Q: How does a small protein hold on to a surface that mixes exposed nonpolar side chains with acidic groups and open backbone?

A: That is the problem at this site on Bsr8247, a Bradyrhizobium protein. A binder has to cover greasy parts of its strands and loops without leaving buried polar groups unpaired.

Q: The target sequence is: MVKLARVRCINKTDRMNPHERIESVGGEYSNGSQWKQSVVQTIRDIESGEWEFYVEEDGLMAGVVVAEHNGHKYIKTTADGVQPDNLLSLAECP

The starting minibinder, 67 residues long, is: MSPEEIIQLIIDRIEGNFPKVKVRDEDGKLIVEMDFKKSSRSFFRRLLKKLVKQNNLNYKVEIIPPQ

Predicted starting complex, target first:
Amino acid sequence: MVKLARVRCINKTDRMNPHERIESVGGEYSNGSQWKQSVVQTIRDIESGEWEFYVEEDGLMAGVVVAEHNGHKYIKTTADGVQPDNLLSLAECP
Amino acid sequence: MSPEEIIQLIIDRIEGNFPKVKVRDEDGKLIVEMDFKKSSRSFFRRLLKKLVKQNNLNYKVEIIPPQ
Repeated sequence: MVKLARVRCINKTDRMNPHERIESVGGEYSNGSQWKQSVVQTIRDIESGEWEFYVEEDGLMAGVVVAEHNGHKYIKTTADGVQPDNLLSLAECP
Repeated sequence: MSPEEIIQLIIDRIEGNFPKVKVRDEDGKLIVEMDFKKSSRSFFRRLLKKLVKQNNLNYKVEIIPPQ
């Protein structure tokens, strides 16, 4: 059964390209324990099918998915007609 | 594990992680009661369809407003 992890924060690279801007993500597992990992590991976890990452604000949820730009994989929120898609607006992880 | 037991595990998982969401089984459909925000509907529809398919079940997923 797929595992759930809420993303609450990111750490940014020095890169100006938004498709390369996220270095790490962090947050809470469904059991409340905290975590932090690289974006590369997050992509692996999503693509394995064993994890579902999401963001939540005021009860509004959006999934985190893998996308590709010019052969470079990155993560983003889903944008199904609502504008919640900017992981870059999350706070920096401690 | 029986299909009914698997469906109950899925329901418990969703309601446990998202206390404001209610899920029930109605005649081979998972009925999800939640506030109607489009991004949240899409997230829950995708998540429930994934859980059902992962367990080799063929349930439809329907989102409705809170009762």

What are the comparisons based on?

A: Every structure and every effect on binding described here comes from computation, and none is measured. Each mutant is built on the best design so far, the baseline, and compared with it.

Q: What does R13F do in the binder's first helix?

A: This mutant is expected to be a stronger binder and becomes the baseline. Arginine lies against target M1 and hydrogen bonds to the backbone of V2. Phenylalanine gives up that bond but covers M1, V2 and L4, while binder I10 also reaches M1. The broader nonpolar contact probably outweighs the lost bond.

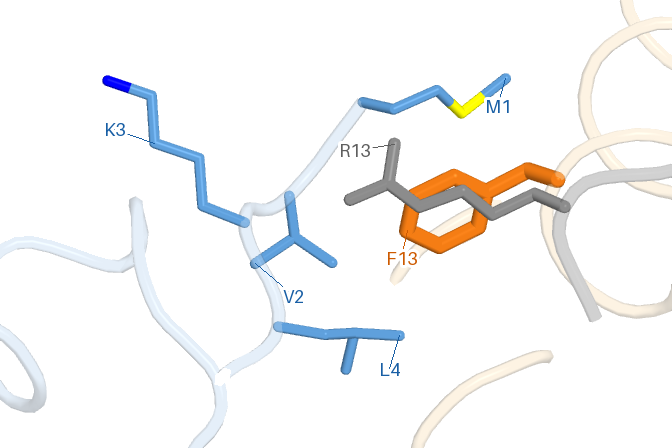
R13F beside target M1, V2, K3 and L4, with the old side chain gray, the new one orange and target residues blue. Only one of the repeated predictions is pictured each time, with dashes for its possible hydrogen bonds; a bond that most other predictions lack is treated as absent in the text.

Q: And L47K, in the second helix?

A: A far weaker binder is expected, so leucine stays. It rests on target L4, whereas the lysine mutant has no reliably predicted placement. Putting a charge against a nonpolar patch is a plausible cause, but there are no new contacts to check.

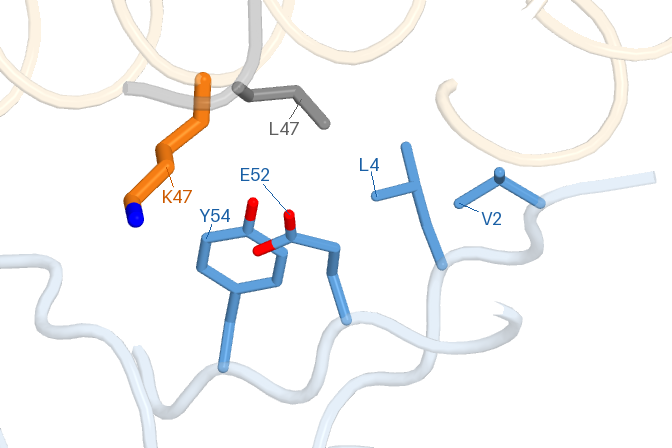
L47K with target V2, L4, E52 and Y54.

Q: How does the loop mutation F18I fare?

A: It is expected to give a weaker binder and is dropped. The ring spans target L4, Y54 and M61. Isoleucine keeps L4 and M61 but loses Y54, suggesting that reach matters here as well as greasiness.

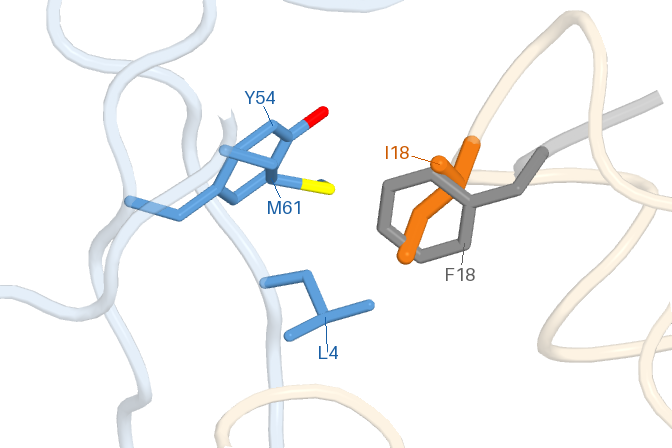
F18I near target L4, Y54 and M61.

Q: What about N17W and R46E together, one in each helix?

A: The double mutant is expected to be a weaker binder, and neither mutation is kept. Tryptophan retains asparagine's contact with target L4 and adds S30 and Y54. Binder R46 only grazes target E52 and V65, and glutamate there finds no lasting partner. A negative charge near E52 may be unfavorable, but the two effects cannot be separated.

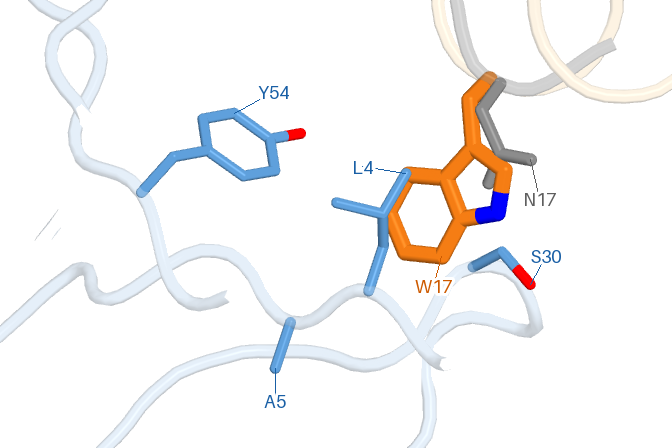
N17W among target L4, A5, S30 and Y54.

Q: What happens with L51R, in the second helix?

A: Predicted binding is about the same, so the baseline stands. Leucine touches target V2. Arginine adds contact with M1, a hydrogen bond to the V2 backbone and a salt bridge with E52, which binder K50 now touches too. The cost of stripping water from the charged groups may cancel these gains.

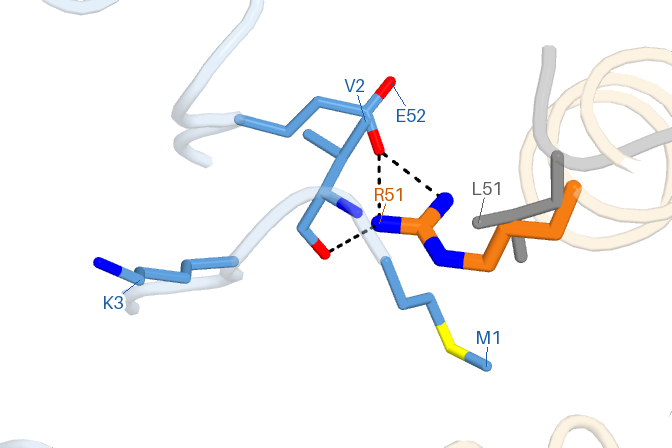
L51R alongside target M1, V2, K3 and E52.

Q: And K38Y, in the loop before that helix?

A: This is expected to be an equally good binder, and lysine stays. It trades a glancing contact with target V82 for a tyrosine resting on D80, apparently to no advantage.

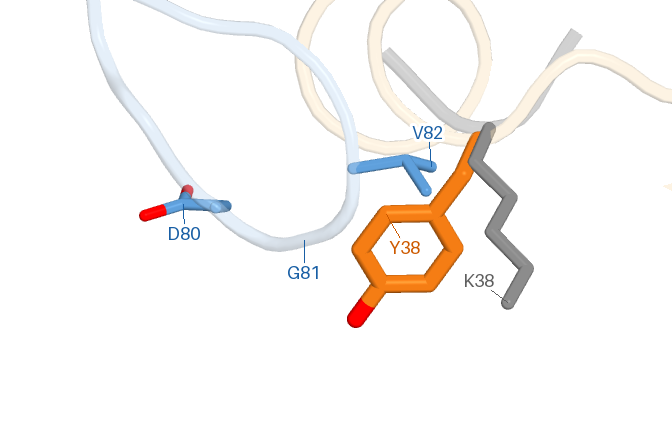
K38Y by target D80, G81 and V82.

Q: What does F13D do to the first helix's part in binding?

A: The mutant is expected to be a weaker binder, so phenylalanine remains. Where the ring covers target M1, V2 and L4, aspartate just brushes M1 and V2. A short, charged side chain seems poorly suited to that patch.

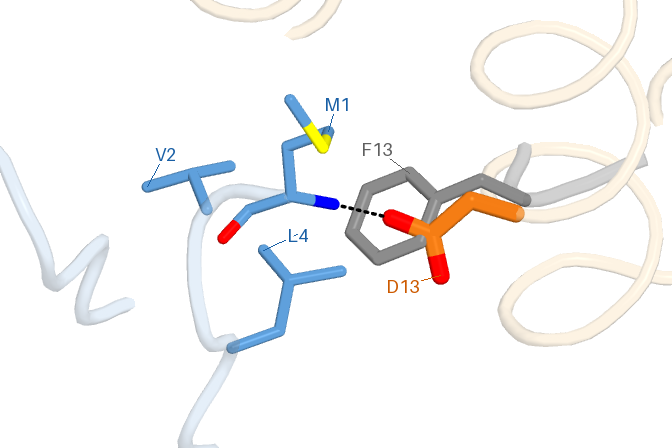
F13D with target M1, V2 and L4.

Q: How about shortening a second-helix side chain with Q54N?

A: No real change in binding is expected, and glutamine is retained. Its hydrogen bond to the backbone of target G49 gives way to a faint contact, so that bond probably contributes little.

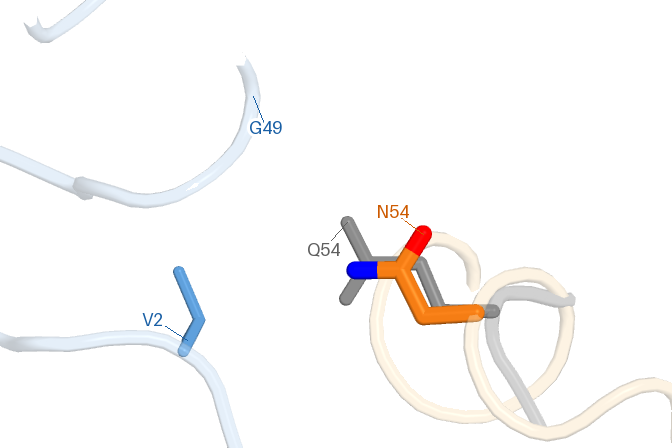
Q54N near target V2 and G49.

Q: What comes of S40E, just before the second helix?

A: The prediction is a weaker binder, and serine stays. Serine hydrogen bonds to the backbone of target G59 and M61, besides pairing its own backbone with M61. Glutamate keeps the pairing and leans on M61, but loses the other bonds, which may explain the decline.

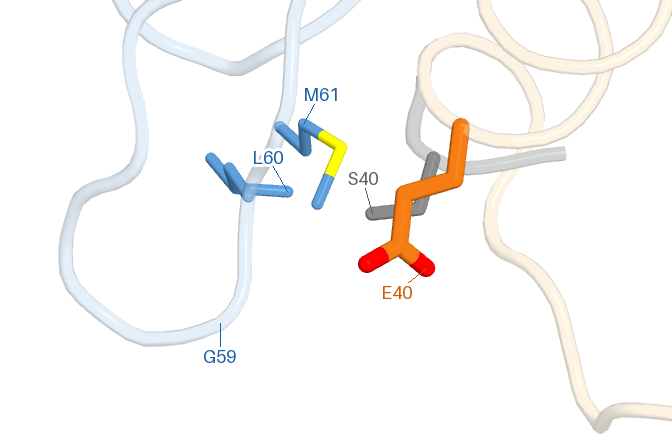
S40E beside target G59, L60 and M61.

Q: And next door, S39F?

A: That is expected to be a stronger binder, and it becomes the baseline. Serine's hydrogen bond to the backbone of target M61 is replaced by a ring lying against that residue. Nearby, binder K38 now touches target L60 and pairs backbones with M61, and binder S40 bonds to target D80 instead of G59. Binder I10 and K37 lose their respective contacts with target M1 and L60. The benefit may come from both the ring and the resettled loop.

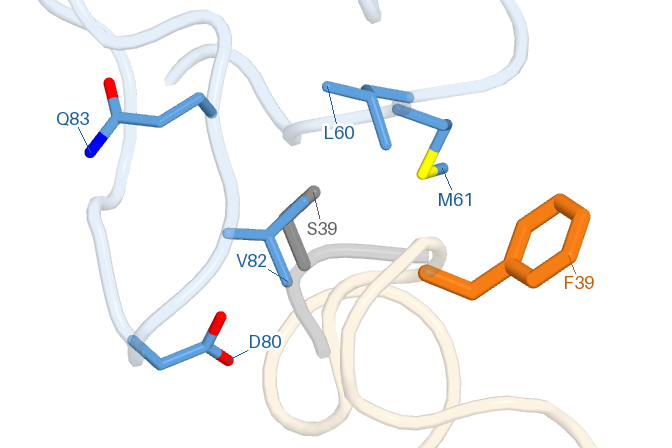
S39F among target L60, M61, D80 and V82.

Q: Does N17D make a difference in the first helix?

A: It is expected to be neither a stronger nor a weaker binder, and is not adopted. Aspartate sits against target L4 as asparagine does, although binder F18 loses touch with L4.

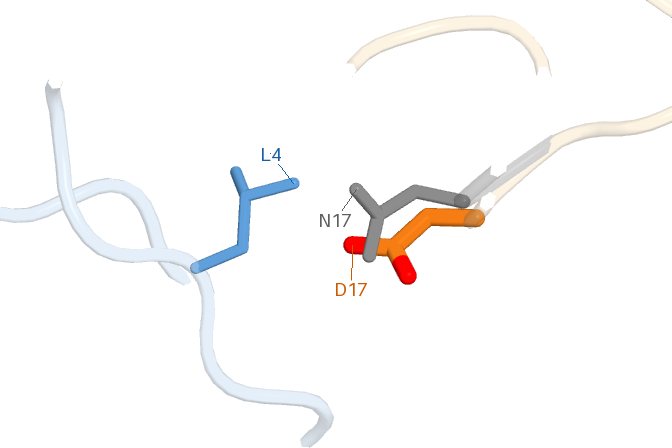
N17D next to target L4.

Q: What about L9E with N17H, both in that helix?

A: Expected binding is again similar, leaving the baseline unchanged. Binder position 9 only skims target M1 with either side chain, and histidine preserves asparagine's contact with target L4.

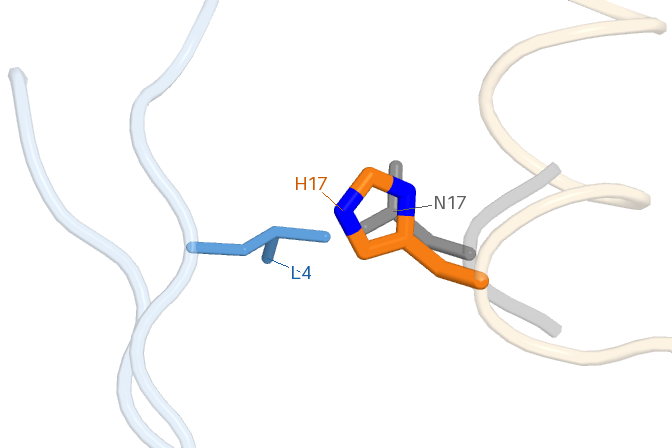
N17H with target L4.

Q: How do L47V and L48G fare together in the second helix?

A: The pair is expected to make a stronger binder, and both join the baseline. L47 touches target V2 and L4, while valine lies against E52. Position 48 has no persistent target contact before or after. Binder S40 gains target A62, and binder Q54 gains target M1. Smaller side chains may let the helix settle differently, but neither mutation can be credited alone.

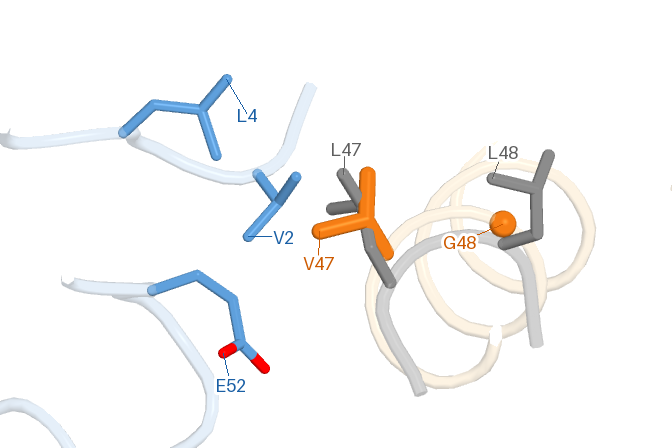
L47V and L48G with target V2, L4 and E52.

Q: Back in the loop, what does S40Y do?

A: This mutant is expected to be a much weaker binder and is set aside. Tyrosine contacts target A62, T78 and D80, but serine's backbone pairing with M61 and its hydrogen bond to D80 disappear. Binder K50 also stops resting on target E52. The bulky ring probably pushes the loop out of position.

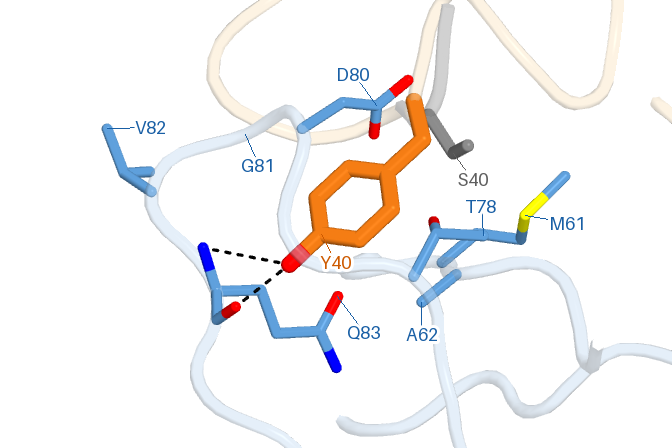
S40Y amid target M61, A62, T78 and D80.

Q: And S40K?

A: A weaker binder is expected, so serine stays. Lysine keeps the backbone pairing with target M61 and the contact with A62, and forms a salt bridge with D80. However, binder R41 and S42 lose their hydrogen bonds to D80. The new charge pair seems a poor exchange for that network.

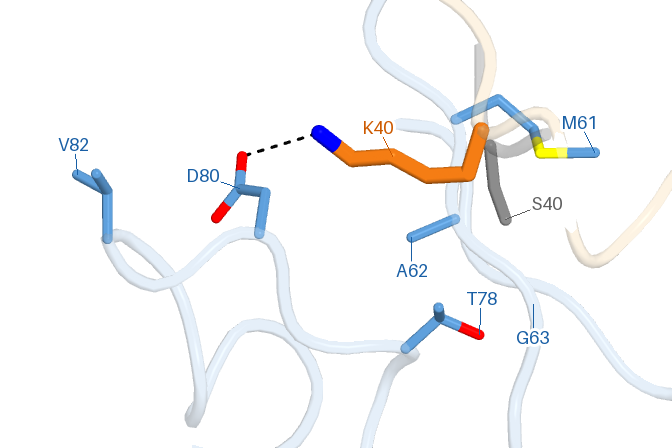
S40K near target M61, A62, T78 and D80.

Q: What is the effect of F39D in the same loop?

A: It is expected to be a weaker binder and is not kept. Both side chains touch target M61, so the contacts alone do not explain the result. A ring is plausibly a better neighbor for methionine than a carboxylate is.

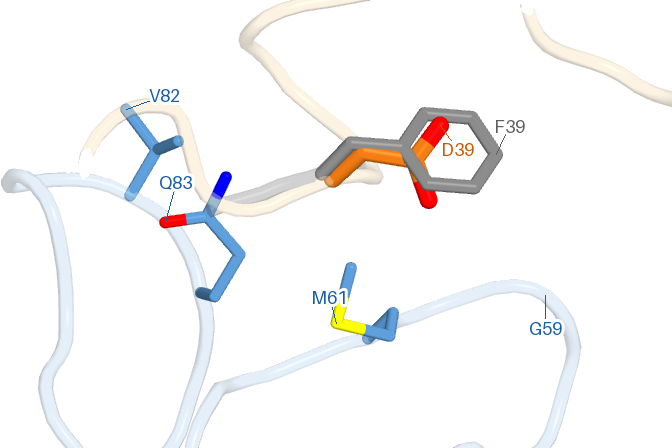
F39D by target G59, M61, V82 and Q83.

Q: And F13V, in the first helix?

A: Valine is expected to make a weaker binder, so the baseline holds. Coverage of target M1, V2 and L4 shrinks to a light touch on M1. Binder V47 gains target L4, but binder K50 loses its hold on target G49. Being nonpolar is apparently insufficient without the ring's reach.

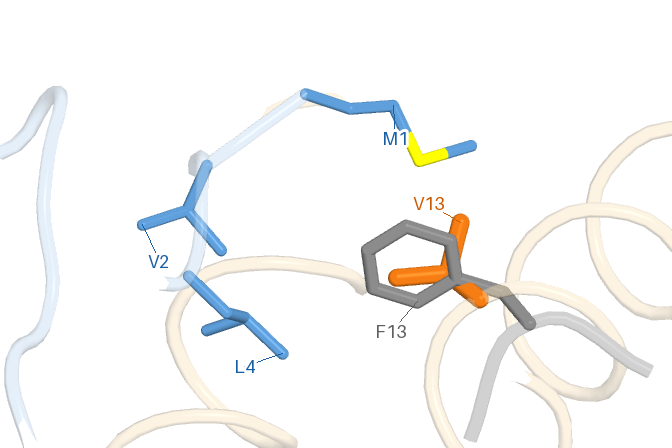
F13V beside target M1, V2 and L4.

Q: Which design comes out best overall?

A: The one carrying R13F, S39F, L47V and L48G. It is expected to be a far stronger binder than the start, and its interface is modelled with confidence.

Its sequence is: MSPEEIIQLIIDFIEGNFPKVKVRDEDGKLIVEMDFKKFSRSFFRRVGKKLVKQNNLNYKVEIIPPQ

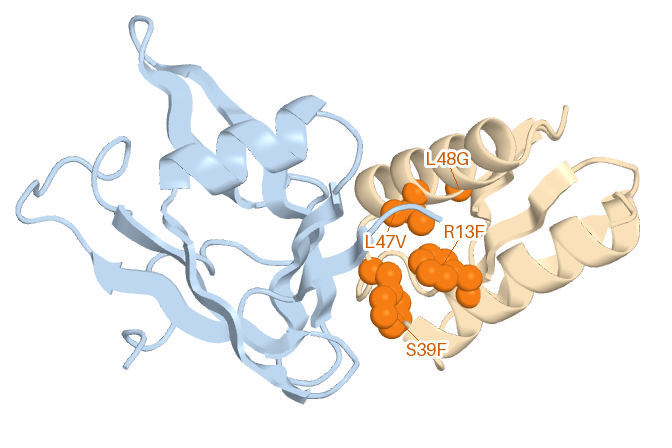
The whole final complex, with the target pale blue, the binder pale orange and the side chains that differ from the start as orange spheres.

Q: So what does this target want from a binder?

A: The predictions favor aromatic cover for its nonpolar patches: binder F13 over target M1, V2 and L4, binder F18 across target L4, Y54 and M61, and binder F39 on M61. Binder F43 and F44 also touch M61, though no mutant tests them.

They also favor a close-fitting loop, where binder K38 and a small S40 pair backbones with target M61, and binder residues 40 to 42 hydrogen bond to target D80. Along the second helix, V47 with G48 is preferred as a pair, and binder R46 and K50 form salt bridges with target E52.

They disfavor short side chains at binder position 13, isoleucine at 18, aspartate at 39, bulky or charged residues at 40 and lysine at 47. Extra contacts alone, as with L51R, need not improve predicted binding.